The starting design is an 81-residue minibinder that lies along a strand of its target, an LtfC/p132/Gp6 beta-sandwich domain-containing protein, and reaches over the neighboring loops.

Target sequence: MMADLGYQPLKGKLLLTTGADWVCTLSTGKPWPEGTTCWVKVGDLPQWDAAVTETTGTASFVVQSAVTDPVADRTPYTIYLRYPGSPTTEFAWFEDQVKRTRK

Starting design: SPDWVREKMAEVRAYARRNPDLAENADFVLEVLESMLEAAEEGRLLSEPMDSLTIQLRNPGGRILRRTFRPPPGLFPPSPQ

The binder's second helix rests on target Leu10 to Lys13 and on target Phe94. The loop that follows, binder Arg44 to Ser52, runs from target Tyr7 and Gln8 past Trp93 to Thr28 and Lys30. A binder strand then pairs with the target's, with binder Thr54, Gln56 and Arg58 making backbone hydrogen bonds to target Ser27, Thr25 and Val23, respectively.

All structures and binding effects here are computed with a model, and none is measured. Each mutant is made from and compared with the template, the best design up to that point.

## Mutant 1: p.Leu57Arg

Leu57, in the binder strand, lies against target Cys24. With arginine in its place, computed binding goes down sharply. The model cannot place this mutant reliably, so its contacts are unknown. A long, charged side chain probably suits this nonpolar contact poorly.

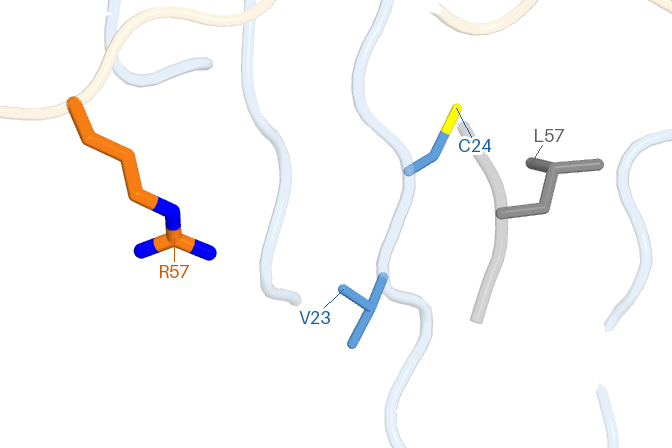
The p.Leu57Arg edit is overlaid on the template's pose near target Val23 and Cys24, with the old side chain gray, the new one orange and target residues blue. Dashes in these pictures mark polar contacts in a single prediction; the text goes by what most predictions agree on, which may be fewer bonds.

## Mutant 2: p.Leu57Met

This edit swaps the same leucine, beside target Cys24, for another hydrophobic residue. The calculation strongly disfavors it and yields no dependable complex. Since methionine and arginine both fare badly, the site may need leucine's branched shape as well as its hydrophobicity.

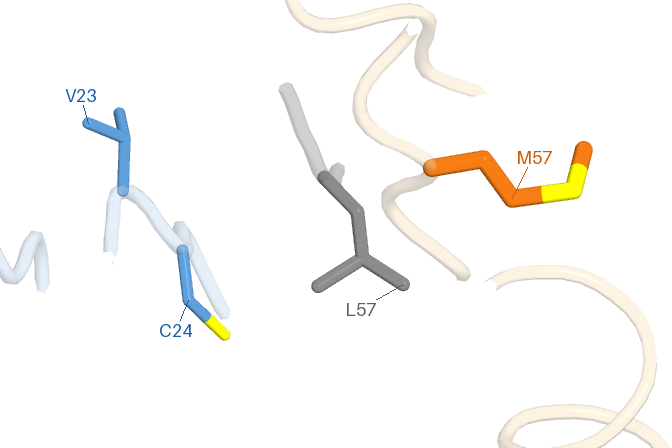
The p.Leu57Met edit is overlaid on the template's pose near target Val23 and Cys24.

## Mutant 3: p.Leu45Pro

Proline replaces binder loop residue Leu45, which touches target Tyr7 and shares a backbone hydrogen bond with target Gln8. Computed binding goes up, and this mutant becomes the template. Pro45 keeps both contacts and adds target Gly6, while binder Asp51 gains a backbone hydrogen bond to target Thr28. Proline restricts the backbone, which may hold the loop nearer its bound shape.

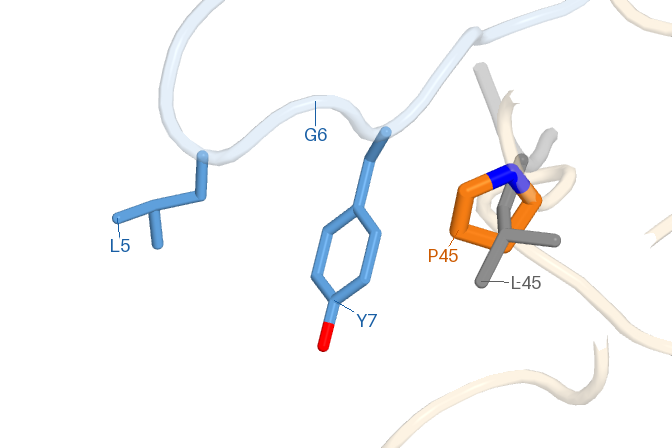
The p.Leu45Pro edit is shown with target Leu5, Gly6 and Tyr7.

## Mutant 4: p.Gln56Glu

Binder Gln56 pairs through its backbone with target Thr25, and glutamate adds a charge at nearly the same size. The edit is predicted to be harmless, but brings no gain and is not kept. The hydrogen bond persists, as might be expected of a contact that does not use the side chain.

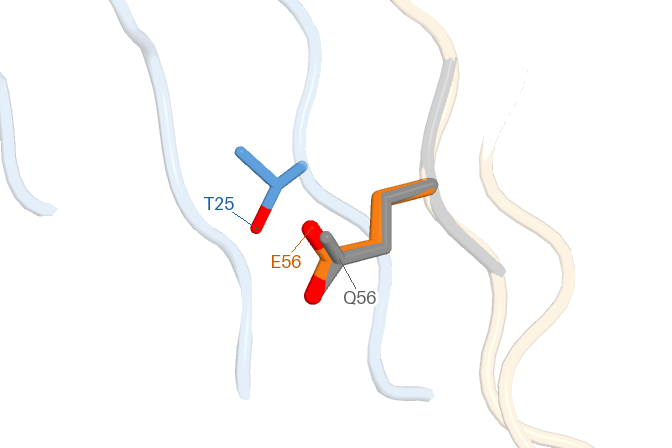
The p.Gln56Glu edit is shown with target Thr25.

## Mutant 5: p.Ser52Leu

Ser52 ends the binder loop, its backbone bonded to that of target Thr28. Leucine here makes the design much less likely to bind, by the model. No trustworthy placement emerges. A bulky hydrophobic group may be hard to accommodate where the two backbones run so close.

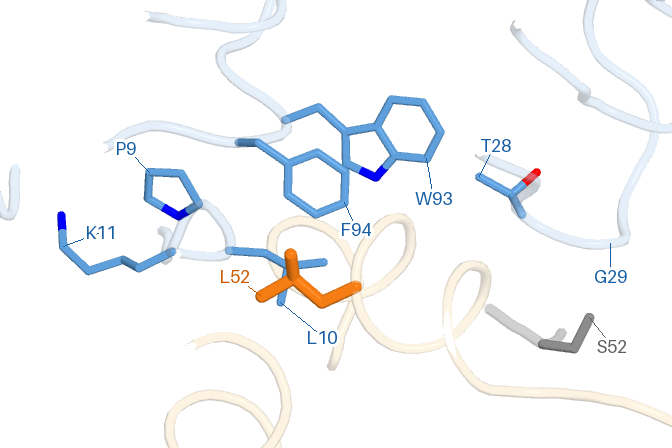
The p.Ser52Leu edit is overlaid on the template's pose, with target residues including Leu10, Thr28, Gly29 and Trp93.

## Mutant 6: p.Ile55Glu

Glutamate replaces Ile55, a binder strand residue resting on target Leu26. This is predicted to be very harmful, and the arrangement of the complex becomes uncertain. The likely cost is shielding a carboxylate from water against a nonpolar side chain that offers nothing in return.

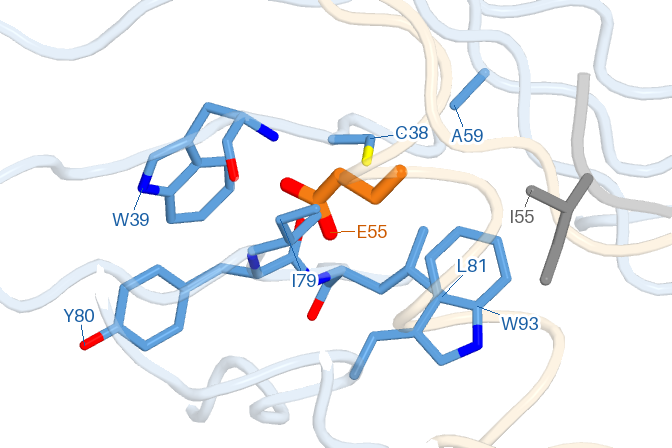
The p.Ile55Glu edit is overlaid on the template's pose, with target residues including Ile79, Leu81 and Trp93.

## Mutant 7: p.Val32Asp

On the binder helix, Val32 contacts target Leu10 and Phe94 and makes a backbone hydrogen bond with target Lys11. Aspartate sends computed binding far down, leaving no reliable structure to inspect. The two residues are similar in size, so charge beside a hydrophobic patch is the probable cause, perhaps compounded by aspartate's low helix propensity.

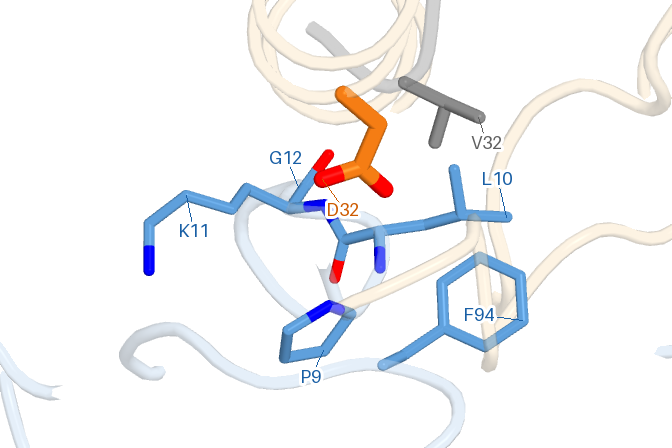
The p.Val32Asp edit is overlaid on the template's pose near target Pro9 to Gly12 and Phe94.

## Mutant 8: p.Leu53Glu

Leu53 opens the binder strand and only grazes target Leu10, Ser27, Trp93 and Phe94. Glutamate is heavily disfavored by the calculation, which cannot settle on a complex. Such light contacts do not explain so large a loss, though the mostly hydrophobic surroundings may tolerate a charge badly.

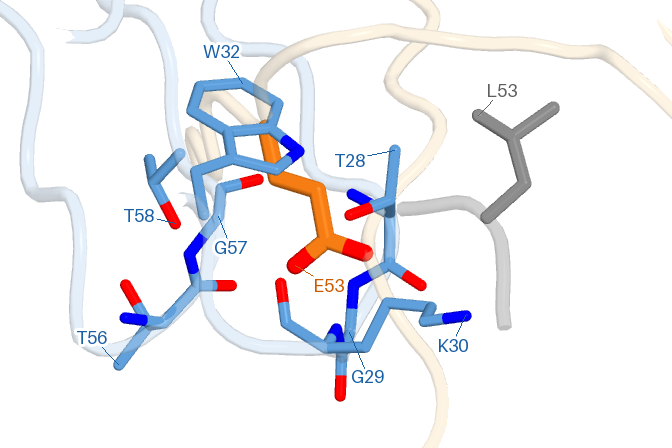
The p.Leu53Glu edit is overlaid on the template's pose, with target residues including Thr28, Lys30 and Trp32.

## Mutant 9: p.Pro49Thr

Threonine replaces Pro49, which sits midway along the binder loop in marginal contact with target Lys30. Computed binding drops steeply, and the binder's position is no longer well defined. Direct contact offers little explanation, but the proline may set a loop shape that its neighbors depend on.

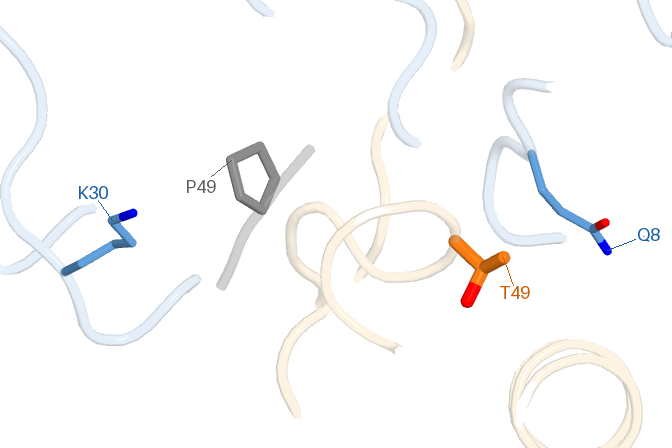
The p.Pro49Thr edit is overlaid on the template's pose near target Gln8 and Lys30.

## Mutant 10: p.Ser47Pro

Binder loop residue Ser47 hydrogen bonds to the backbones of target Gln8 and Ala92. Proline, which has neither a backbone NH nor a hydroxyl, is predicted to be helpful here, and the edit joins p.Leu45Pro in the template.

Pro47 gives up those bonds and nestles among target Tyr7, Pro9, Leu10, Phe91 and Trp93. Elsewhere, binder Pro45 loses its hydrogen bond to target Gln8, and binder Val32 its packing against target Leu10. A nonpolar ring in this aromatic-rich patch, perhaps with a stiffer loop, appears to outweigh the losses.

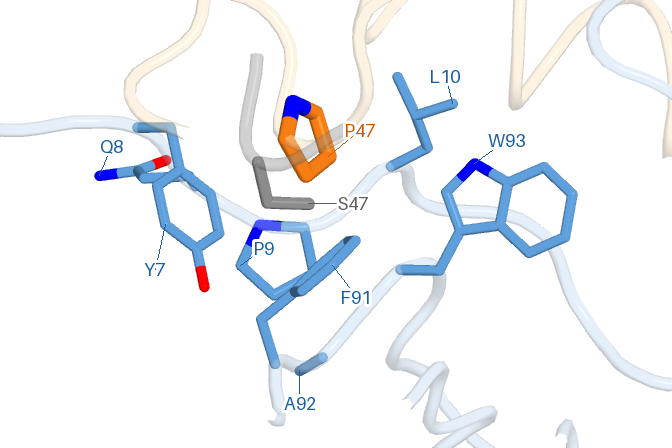
The p.Ser47Pro edit is shown with target Tyr7 to Leu10 and Phe91 to Trp93.

## Mutant 11: p.Ile55Val

This edit trims one carbon from binder Ile55 where it meets target Leu26. Computed binding is about the same, so the template keeps isoleucine. Valine still reaches target Leu26. Set beside the glutamate result, this suggests that nonpolar character matters more here than exact size.

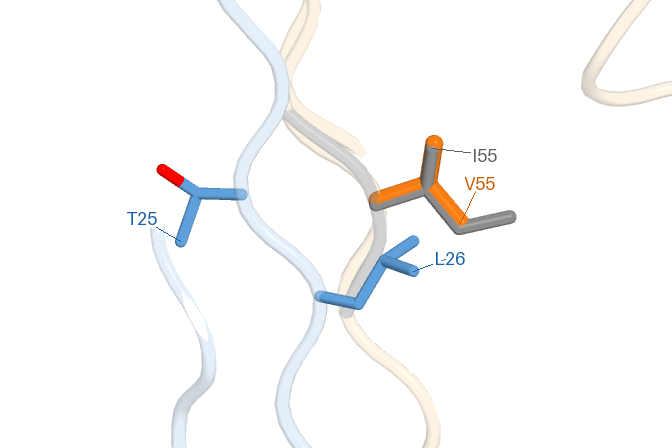
The p.Ile55Val edit is shown with target Thr25 and Leu26.

## Mutant 12: p.Met36Ala

In the current template, Met36 of the binder helix only brushes target Leu10. Cutting it back to alanine is predicted to be harmless, and the template is unchanged. Ala36 keeps a faint contact, and binder Val32 settles against target Leu10 again. The long side chain seems to contribute little.

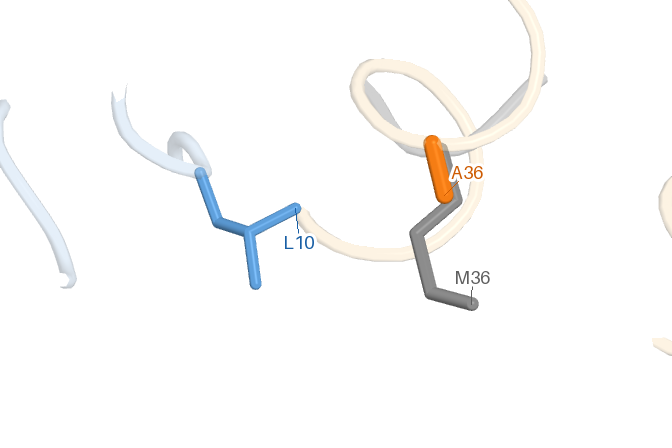
The p.Met36Ala edit is shown with target Leu10.

## Mutant 13: p.Ser52Ala

Alanine removes the hydroxyl of binder Ser52, the backbone partner of target Thr28. The calculation neither favors nor disfavors the edit, and serine stays. Ala52 retains that bond and adds one to the backbone of target Gly29. The hydroxyl looks dispensable, so its loss is unlikely to explain the leucine result.

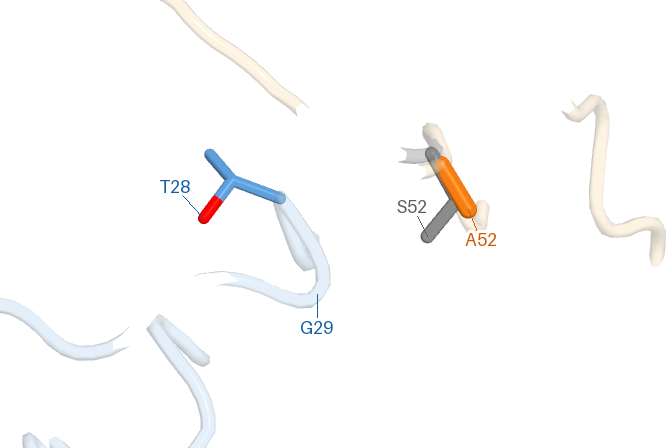
The p.Ser52Ala edit is shown with target Thr28 and Gly29.

## Mutant 14: p.Met50Glu

Met50, in the binder loop, leans on target Thr28. By the model, the glutamate mutant is far less likely to bind and has no credible bound arrangement. Nonpolar contact with the threonine probably matters, and the nearby positive charge of target Lys30 does not appear to compensate.

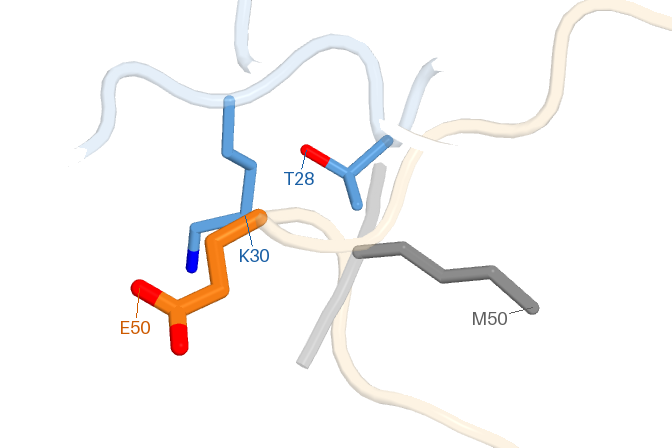
The p.Met50Glu edit is overlaid on the template's pose near target Thr28 and Lys30.

## Mutant 15: p.Glu48Pro

Binder loop residue Glu48 lies against target Thr28, Leu81, Phe91 and Trp93, and hydrogen bonds to target Trp32 and Tyr83. Proline leaves computed binding roughly level and is not carried forward.

Pro48 keeps the packing without the hydrogen bonds. Binder Val32 gains contact with target Leu10, as does binder Pro49 with target Phe91, but binder Pro47 loses target Pro9, Leu10 and Trp93. These gains and losses may cancel.

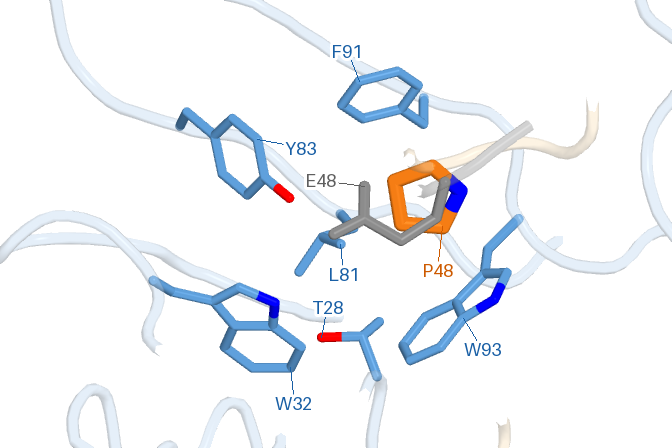
The p.Glu48Pro edit is shown with target Thr28, Trp32, Leu81, Tyr83, Phe91 and Trp93.

## Mutant 16: p.Arg44Leu

Leucine replaces binder loop residue Arg44, which now just skims target Gly6 and Gln8. The mutant is about as likely to bind, by the model, and arginine is retained. Leu44 makes only a glancing contact with target Gln8, consistent with a peripheral position.

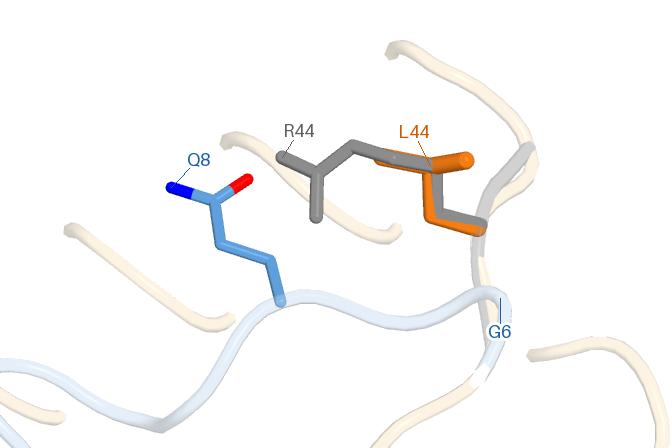
The p.Arg44Leu edit is shown with target Gly6 and Gln8.

## Mutant 17: p.Ser52Asn

Binder Ser52, paired with target Thr28, becomes a larger polar residue. The predicted effect is neutral, and the template stands. Asn52 preserves the backbone bond. Asparagine approaches leucine in size, so the position seems to accept small or polar groups while resisting hydrophobic bulk.

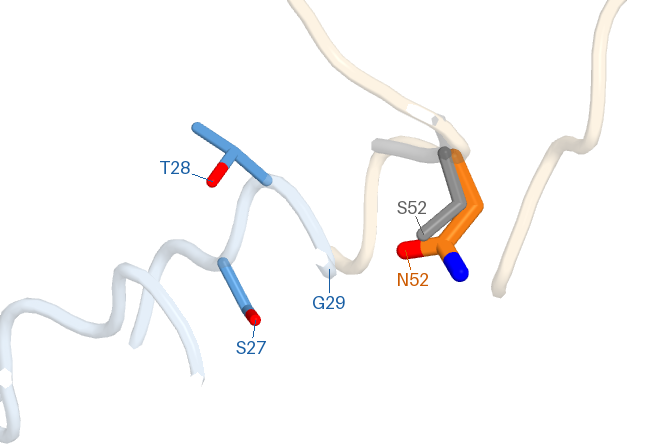
The p.Ser52Asn edit is shown with target Ser27, Thr28 and Gly29.

## Mutant 18: p.Leu53Glu

This edit recurs on the template carrying Pro47, where binder Leu53 lightly touches target Leu10, Ser27 and Trp93. Computed binding again goes far down, with no convincing complex. The contacts remain too slight to account for it, so the leucine may also support the binder's own structure.

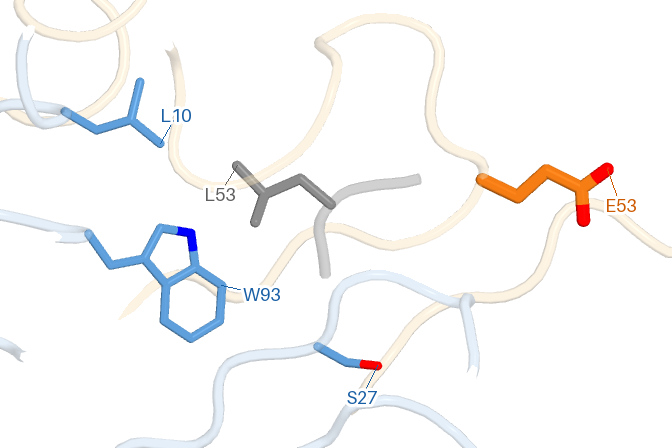
The p.Leu53Glu edit is overlaid on the template's pose near target Leu10, Ser27 and Trp93.

## Mutant 19: p.Glu31Tyr

Glu31 of the binder helix contacts target Gly12 and Lys13, hydrogen bonds to that lysine's backbone, and sits near the like charge of target Asp96. Tyrosine is disfavored by the calculation, so glutamate stays. Tyr31 keeps the packing and removes the charge pairing but loses the hydrogen bond, which may be worth more than any repulsion relieved.

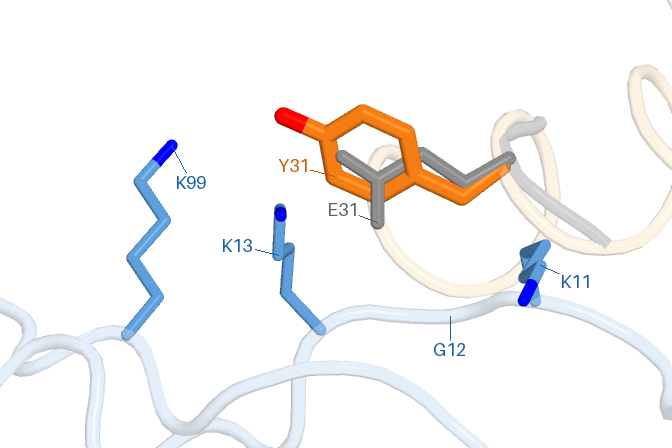
The p.Glu31Tyr edit is shown with target Lys11, Gly12, Lys13 and Lys99.

## The best design and what the predictions favor

The best of the series is p.Leu45Pro/p.Ser47Pro, whose computed binding is far above the starting design's and whose interface is modelled with confidence.

Final design: SPDWVREKMAEVRAYARRNPDLAENADFVLEVLESMLEAAEEGRPLPEPMDSLTIQLRNPGGRILRRTFRPPPGLFPPSPQ

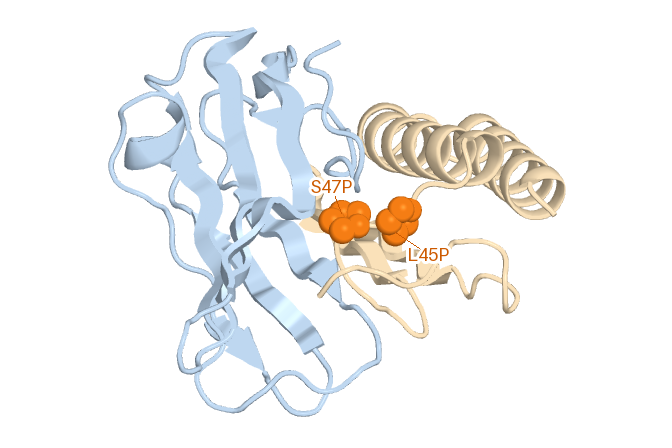
The whole final complex is shown with the target pale blue, the binder pale orange, and the side chains changed by p.Leu45Pro/p.Ser47Pro as orange spheres.

The predictions favor a binder strand paired along target Val23 to Ser27, with branched hydrophobic residues at alternate binder positions: leucine at 53, isoleucine or valine at 55, and leucine at 57, where even methionine is strongly disfavored.

In the binder loop, they favor proline at 45, 47 and 49, with Pro47 against target Tyr7, Phe91 and Trp93. Binder position 48 takes glutamate or proline, 50 prefers methionine to glutamate, and 52 suits a small or polar residue. On the binder helix, they favor nonpolar Val32 against target Phe94 and a hydrogen bond from binder Glu31 to the backbone of target Lys13. Binder positions 36, 44 and 56 tolerate the edits tried.

By the model, the things to avoid in the binder are negative charge at 32, 50, 53 or 55, arginine at 57, hydrophobic bulk at 52, threonine in place of Pro49, and tyrosine in place of Glu31.